# Editing a helical minibinder against an ArsR-type protein

The starting design was a 70-residue minibinder whose two helices lay against a largely helical surface of its target, an HTH arsR-type domain-containing protein from Pseudomonadota. All structures and binding effects here were computed and would need experimental confirmation.

Target sequence: MSGKDIPIETLQNKATEAAEFMRLFSAPSRLMLLCHIAQQERSVGDIQNDLGLKQPALSQQLAELRQAGLVKTRRESRTIFYSIADERVEAVMDLLLSLFCGADRHIKSRDGQHAPALSSSSALKSNIGEAAHFARMDPV

Starting binder: SDRERLKRILIFLMEQAKEFFASLIQAAINFGKMMGKSPEEIERRVSEIVREEERVLRGYRELIEEVSNQ

The two are predicted to dock like this:
Amino acid sequence: MSGKDIPIETLQNKATEAAEFMRLFSAPSRLMLLCHIAQQERSVGDIQNDLGLKQPALSQQLAELRQAGLVKTRRESRTIFYSIADERVEAVMDLLLSLFCGADRHIKSRDGQHAPALSSSSALKSNIGEAAHFARMDPV
Amino acid sequence: SDRERLKRILIFLMEQAKEFFASLIQAAINFGKMMGKSPEEIERRVSEIVREEERVLRGYRELIEEVSNQ
């Protein structure tokens, strides 16, 4: 088999990109920030108050997320708001929610194909909101 | 050779798959903790991921062996 007929650089680039992207979610603080912002647009003040994070580390982490293209900013008067800029972040959140919210998949296999976890993107954002709520270490 | 190049590509892809699953496992652990899941439930979900990883990696090893024998 000739290697010239295979887009080798394309395959390697995609595999590297997927691994590097997934690596972004292995850090607990970064995952918590992304879950919180994925729920809805947030100001820096909102993030500090909701998650109890302190400066200057919060600003550094947000800058890293923005430089990585995971979040974007919108200025309104004196306030800067953060929102998700990469649809893959929402896809990862859906995967993680499906893994844990589908804990009854065994029982619901017969009916589980129409379980709420297979819902629209609106329902996905609601599930991400529940995850961000738990990230405040509220035992449920 | 083309065969040796294909083998190197498969090894590279297998190593990237290992990195992907390692990161997914860590993300799943962190997410389960954030959701307040018990250590036992987190272990069960991670075990599901590990089984998928084992299946994928076995597939790569079989292809690499096949290419090596030709």
């Amino acid at each position: 088999m000739s290697g010239k007929d295979i887009p080798i650089e394309t395959l390697q680039n995609k595999a590297t990109e997927a691994a590097e992207f997934m690596r972004l979610f292995s850090a607990p603080s970064r995952l918590m920030l992304l879950c919180h912002i994925a729920q809805q647009e947030r100001s820096v003040g909102d993030i500090q108050n909701d998650l109890g994070l302190k400066q200057p580390a919060l600003s550094q982490q947000l800058a890293e997320l923005r430089q990585a293209g995971l979040v974007k900013t919108r200025r309104e008067s004196r306030t800067i708001f953060y929102s998700i800029a990469d649809e893959r972040v929402e896809a990862v959140m859906d995967l993680l929610l499906s893994l844990f919210c589908g804990a009854d998949r065994h029982i619901k296999s017969r009916d589980g194909q129409h379980a709420p976890a297979l819902s629209s993107s609106s329902a996905l954002k609601s599930n991400i909101g529940e995850a961000a709520h738990f990230a405040r270490m509220d035992p449920v | 050779s083309d065969r040796e190049r294909l083998k190197r590509i498969l090894i590279f892809l297998m190593e990237q798959a290992k990195e992907f699953f390692a990161s997914l496992i860590q993300a799943a652990i962190n997410f389960g903790k954030m959701m307040g899941k018990s250590p036992e439930e987190i272990e069960r979900r991670v075990s599901e991921i590990v089984r998928e990883e084992e299946r994928v990696l076995r597939g790569y090893r079989e292809l690499i062996e096949e290419v090596s024998n030709q």

Helix 1 supplied most of the interface. Binder I9, F12, Q16 and F20 followed the target from I8 to M22, and binder S23, L24, Q26 and A27 continued across target M22, F25 and S26. Binder N30 hydrogen-bonded to the backbone of target S26, while binder F31 and M34 covered a hydrophobic patch around target C35. From the loop and helix 2, binder K37, R45 and I49 met the surface formed by target L99 and F100.

Each candidate was made by editing the parent sequence, meaning the best binder so far, and was compared with it.

## F21->Y

The F21->Y candidate was predicted to bind the target far less strongly than the parent sequence. Binder F21, in helix 1, had made no consistent target contact, and with tyrosine there the binder could not be placed reliably. The contacts did not explain why one added hydroxyl mattered so much. The edit was dropped.

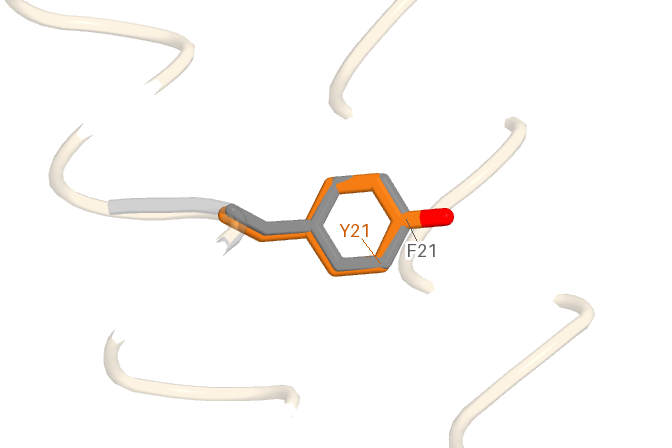
F21->Y on the earlier pose, with the old side chain gray and the new one orange; target residues, blue in close-ups, were too distant to draw. Only one of the repeated predictions is pictured each time, with dashes for its possible hydrogen bonds; the text follows the consensus of the predictions, so the two can differ.

## L13->F/A27->S/K37->R

In silico, the affinity of L13->F/A27->S/K37->R declined sharply relative to the parent sequence. Binder L13 had grazed target L11 and A15, binder A27 had rested on target F25, and binder K37 had lain against target F100. No dependable complex emerged afterward. Extra bulk or a hydroxyl in a nonpolar contact may have interfered, but the edits could not be judged separately, and none was kept.

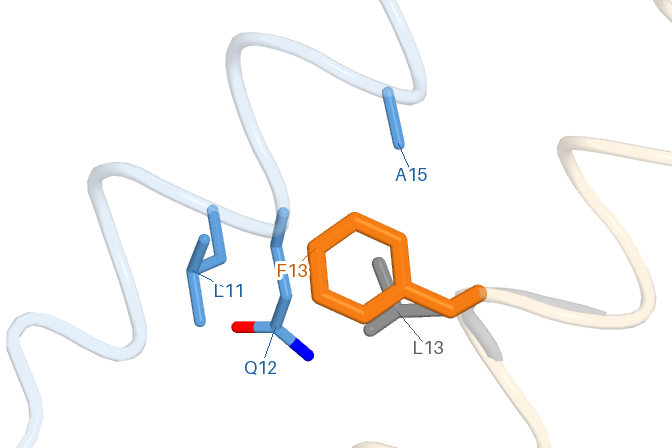
L13->F overlaid on the earlier pose, beside target L11, Q12 and A15.

## L6->M/F20->W/L24->K

With L6->M/F20->W/L24->K applied, binding was expected to weaken greatly. Binder L6 had lacked a stable contact, but binder F20 had covered target A18, A19 and M22, sharing that methionine with binder L24. The candidate had no well-defined binding position and was discarded. A larger ring and a new charge could each have disturbed this nonpolar patch.

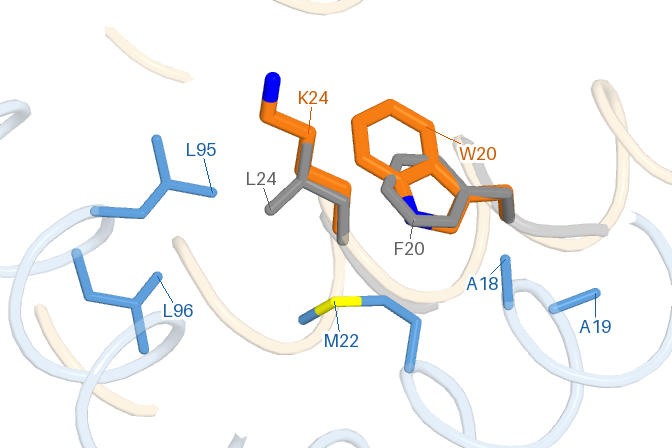
F20->W/L24->K on the earlier pose, with target A18, A19, M22, L95 and L96.

## A27->M/M34->L/M35->R

The A27->M/M34->L/M35->R candidate was predicted to bind far less avidly than the parent sequence, which stayed in place. Binder A27 had met target F25, binder M34 had nestled against target L31, M32 and C35, and binder M35 had brushed target L97 and C101. The new arrangement was uncertain. Crowding, branching or charge might each have suited this hydrophobic surface poorly.

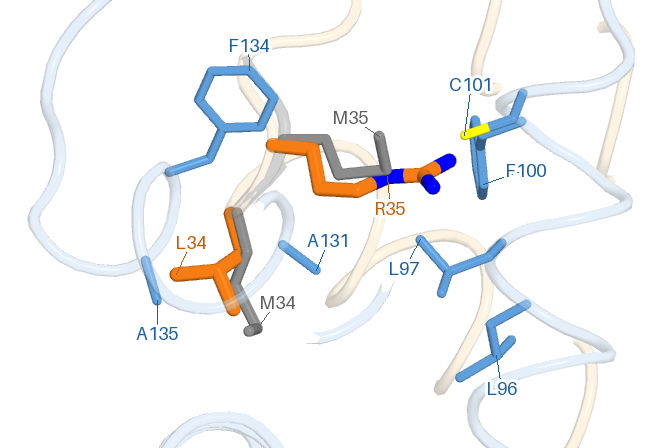
M34->L/M35->R on the earlier pose, with target residues including L96, L97, F100 and C101.

## D2->E

In the model, the D2->E candidate bound the target about as well as the parent sequence. Neither acidic side chain, at the start of helix 1, held a target contact. A salt bridge appeared elsewhere, between binder E19 and target R23, but brought no clear overall gain, and the edit was not retained.

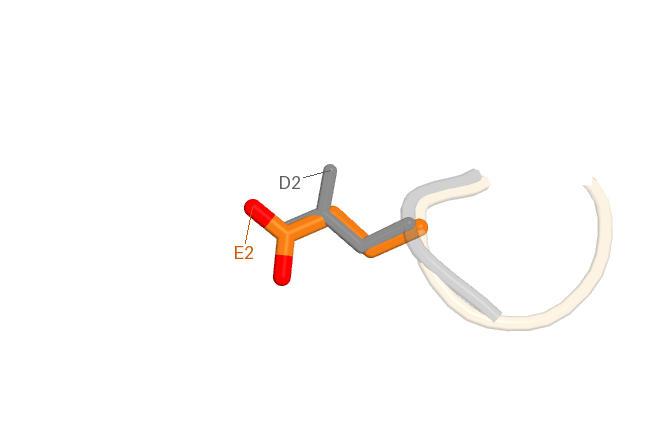
D2->E with the old binder laid onto the new pose and no target residue near enough to draw.

## M35->D

Relative to the parent sequence, M35->D made the predicted interaction much weaker. Binder M35, late in helix 1, had only skimmed target L97 and C101, yet aspartate left the binder without a credible placement. Charged groups are costly to remove from water, so nonpolar surroundings may have disfavored both this residue and the earlier arginine. Methionine stayed.

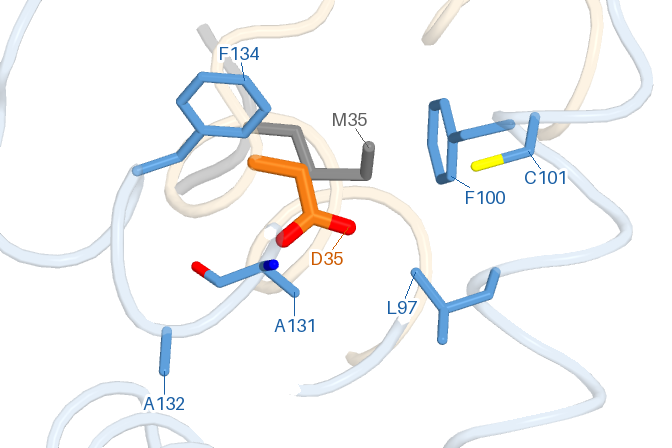
M35->D on the earlier pose, with target residues including L97, F100 and C101.

## A27->G

The A27->G candidate was computed to bind far less strongly than the parent sequence. Binder A27 had pressed against target F25, whereas glycine gave no reliable complex. Glycine removes the contacting methyl group and tends to destabilize helices. Alanine, which was kept, may have offered a suitably small nonpolar fit, consistent also with the candidates carrying serine or methionine here.

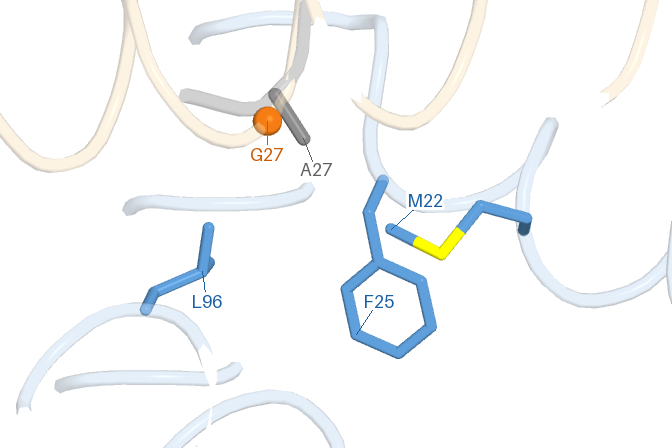
A27->G on the earlier pose, near target M22, F25 and L96.

## Q16->K

In silico, the affinity of Q16->K improved over the parent sequence. Both glutamine and lysine at this helix 1 position lay against target A15 and T16, although the binder shifted on the target. Lysine can pack with its long hydrocarbon stem while leaving its charge in water, but the unchanged partners gave no clear reason for the gain. The edit was carried forward.

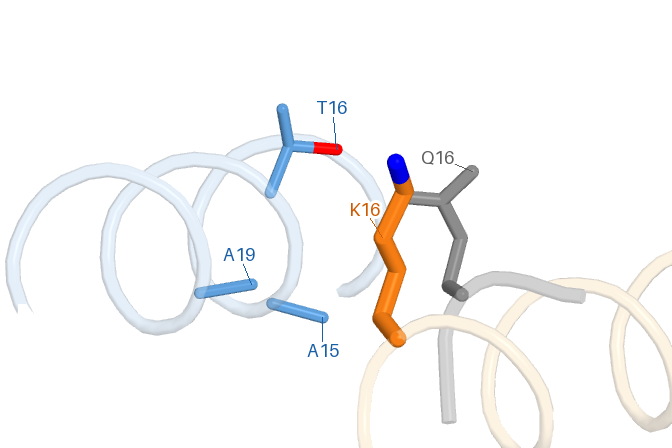
Q16->K beside target A15, T16 and A19.

## R45->Y

With R45->Y applied, binding was expected to weaken substantially. Tyrosine in helix 2 still touched target L99 and F100, as arginine had. The binder moved, and its M35 gained a contact with target F100, so an added contact did not guarantee a better design. Losing arginine's flexibility or positive charge may have been the cost, and the edit was rejected.

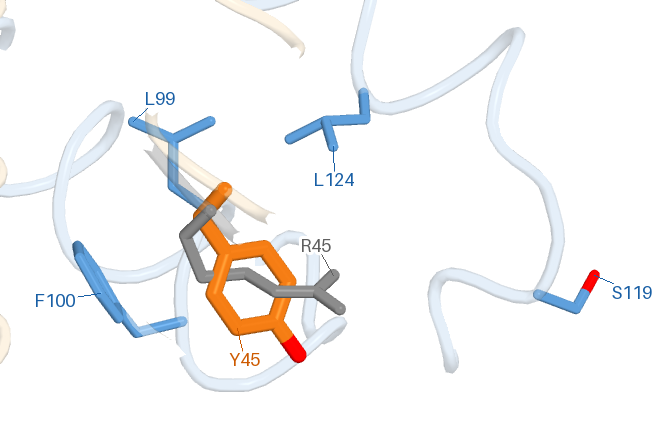
R45->Y with target L99, F100, S119 and L124.

## A17->L/N30->F/E52->D

The A17->L/N30->F/E52->D candidate was predicted to bind far less avidly than the parent sequence. Binder A17 had contacted target A135, and binder E52 target I128. Binder N30 had bonded to the backbone of target S26 and leaned on target P28. The edited binder could not be positioned with confidence and was set aside. Phenylalanine cannot form that hydrogen bond, though the other edits may also have contributed.

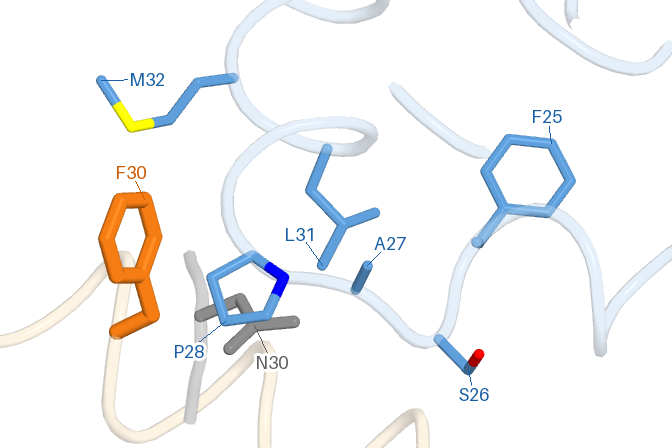
N30->F among target F25, S26, A27, P28, L31 and M32.

## N30->R

In the model, the N30->R candidate bound the target far worse. This edit isolated binder position 30, and the fit against target S26 and P28 gave way to an uncertain placement. Arginine can donate hydrogen bonds but, like phenylalanine, is much larger than asparagine. The site probably favored a short polar side chain, and asparagine remained.

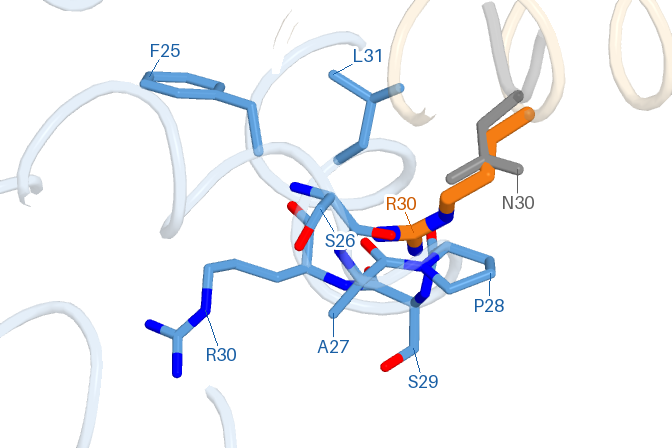
N30->R on the earlier pose, beside the target stretch from F25 to L31.

## I9->A

Relative to the parent sequence, I9->A made the predicted interaction stronger. Alanine, early in helix 1, preserved the contact with target I8, while the binder shifted and its L13 settled against target L11. Trimming a bulky, branched side chain may have let the helices fit together better. The edit joined Q16->K in the parent sequence.

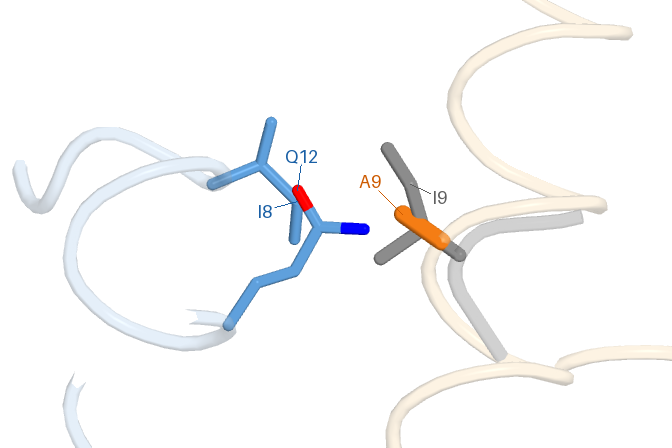
I9->A beside target I8 and Q12.

## D2->E/L13->I/E52->A

The D2->E/L13->I/E52->A candidate was computed to bind more strongly than the parent sequence. Binder position 2 still had no lasting contact. Binder I13 kept leucine's partners, target L11 and Q12, and added target A15. In helix 2, binder position 52 switched from target I128 to A132. Elsewhere, binder L6, A9 and K16 gained contacts with target I8, Q12 and A19, respectively.

More continuous packing along helix 1 may have helped, as may removing a charge beside nonpolar target residues. No single edit could be credited, and all three were carried forward.

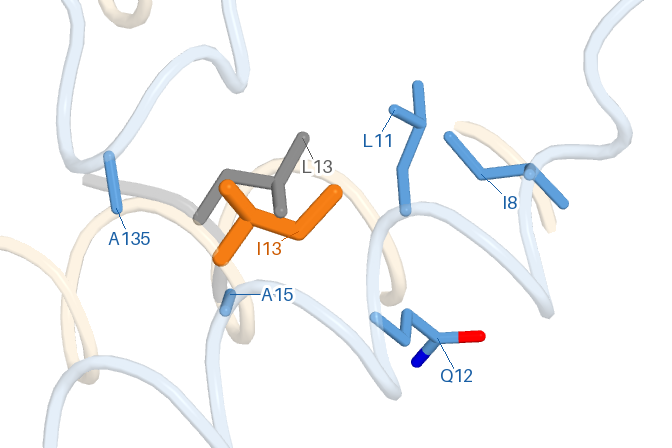
L13->I with target I8, L11, Q12, A15 and A135.

## R45->W

With R45->W applied, binding was expected to weaken severely. Tryptophan retained the contacts with target L99 and F100 and added a hydrogen bond to that leucine's backbone, but binder I42 lost its contact with target F100. As with tyrosine, a rigid, uncharged ring seemed a poor substitute for arginine, and it was not kept.

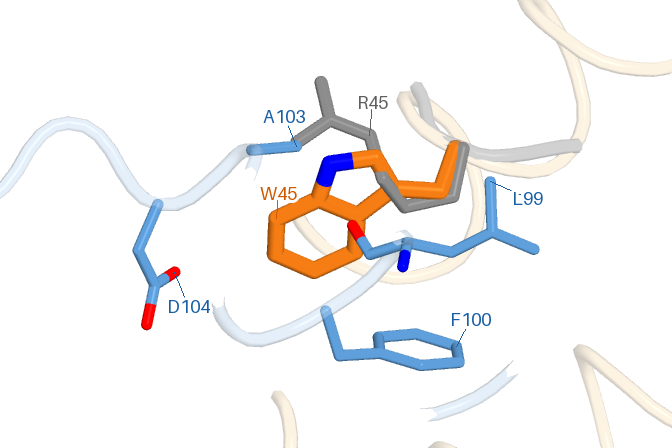
R45->W near target L99, F100, A103 and D104.

## Q26->I

The Q26->I candidate was predicted to bind about as well as the parent sequence. Isoleucine in helix 1 rested on target S26, as glutamine had. Binder A28 lost touch with target F100, and binder N30 lost its hydrogen bond to the target backbone, suggesting that this bond alone did not account for asparagine's value. The parent sequence was unchanged.

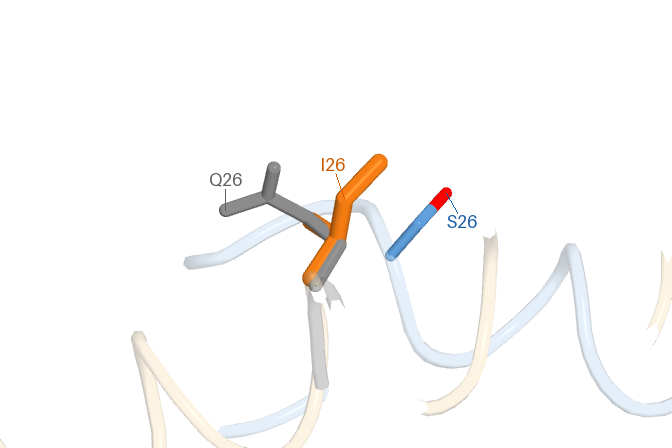
Q26->I beside target S26.

## E48->D

In the model, the E48->D candidate bound the target about equally well. Binder E48, in helix 2, had only brushed target L99 and I128, and the shorter aspartate brushed I128 alone. Keeping the charge at such a marginal contact probably left little to change. Glutamate was retained.

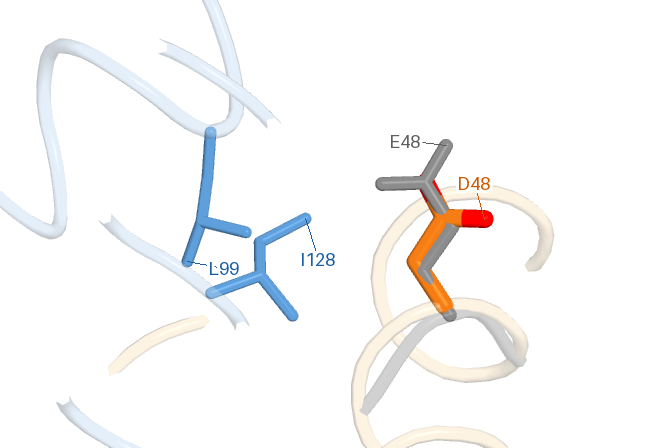
E48->D near target L99 and I128.

## R45->K

Relative to the parent sequence, R45->K made the predicted interaction neither clearly stronger nor weaker. Lysine maintained the packing against target L99 and F100 and hydrogen-bonded to that leucine's backbone, while binder A28 lost contact with target F100. Set beside the aromatic edits, this suggested that a flexible, positively charged chain suited the position. Arginine stayed.

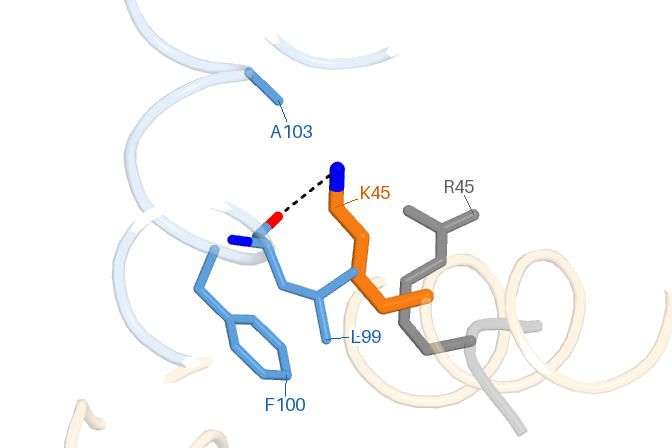
R45->K with target L99, F100 and A103.

## A9->T/L24->M/A52->V

The A9->T/L24->M/A52->V candidate was computed to bind less strongly than the parent sequence. Binder T9 kept target I8 but lost Q12. Binder M24 reached target L95 and L124 as well as M22, and binder V52 traded target A132 for I128. Meanwhile, binder L6 parted from target I8, and binder I13 from target L11 and Q12.

Threonine branches near the backbone, like the original isoleucine at binder position 9, and may have hindered close packing there. Its effect was not isolated, and all three edits were dropped.

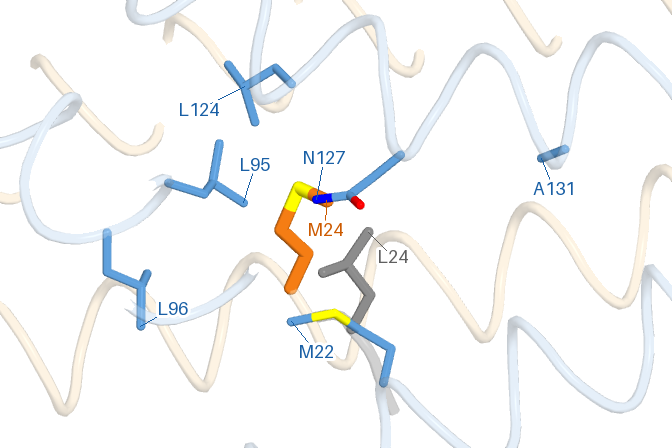
L24->M among target M22, L95, L96, L124, N127 and A131.

## The final design and what the target favored

The best design carried D2->E/I9->A/L13->I/Q16->K/E52->A. It was predicted to bind far better than the starting design, with a confidently modelled interface.

Final binder: SERERLKRALIFIMEKAKEFFASLIQAAINFGKMMGKSPEEIERRVSEIVRAEERVLRGYRELIEEVSNQ

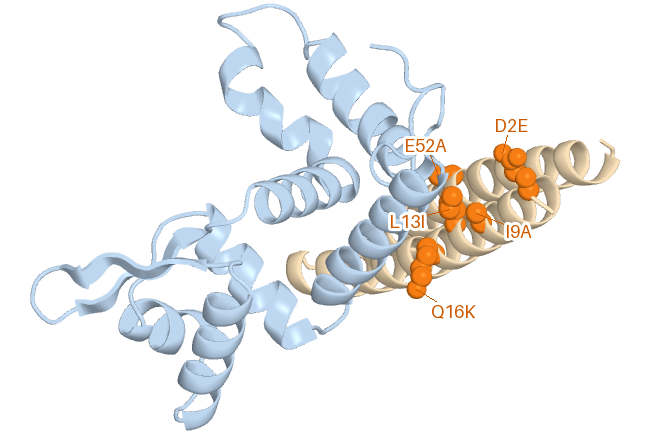
The final complex, with the target pale blue, the binder pale orange and side chains that differed from the start as orange spheres.

The predictions favored a long, mostly nonpolar face on helix 1. Along target I8 to A19, they preferred a small alanine at binder position 9 and lysine at 16, with aliphatic isoleucine at 13 supported only in combination. Binder E19 formed a salt bridge with target R23. Hydrophobic binder F20 and L24 covered target M22, and binder F31 and M34 covered the patch around target C35, although none of these four was edited alone. Single edits supported a small nonpolar alanine at binder position 27, a compact polar asparagine at 30 and uncharged methionine at 35. They also supported binder F21, which finally lay against target A131 and A132.

On helix 2, the predictions favored flexible, positive arginine or lysine at binder position 45, against target L99 and F100, and accommodated alanine at 52 against target A132. Binder positions 2, 26 and 48 tolerated the edits tried. The predictions argued against aromatic rings at binder position 45, a long side chain at 30, glycine at 27, a hydroxyl on the ring at 21 and a charge at 35.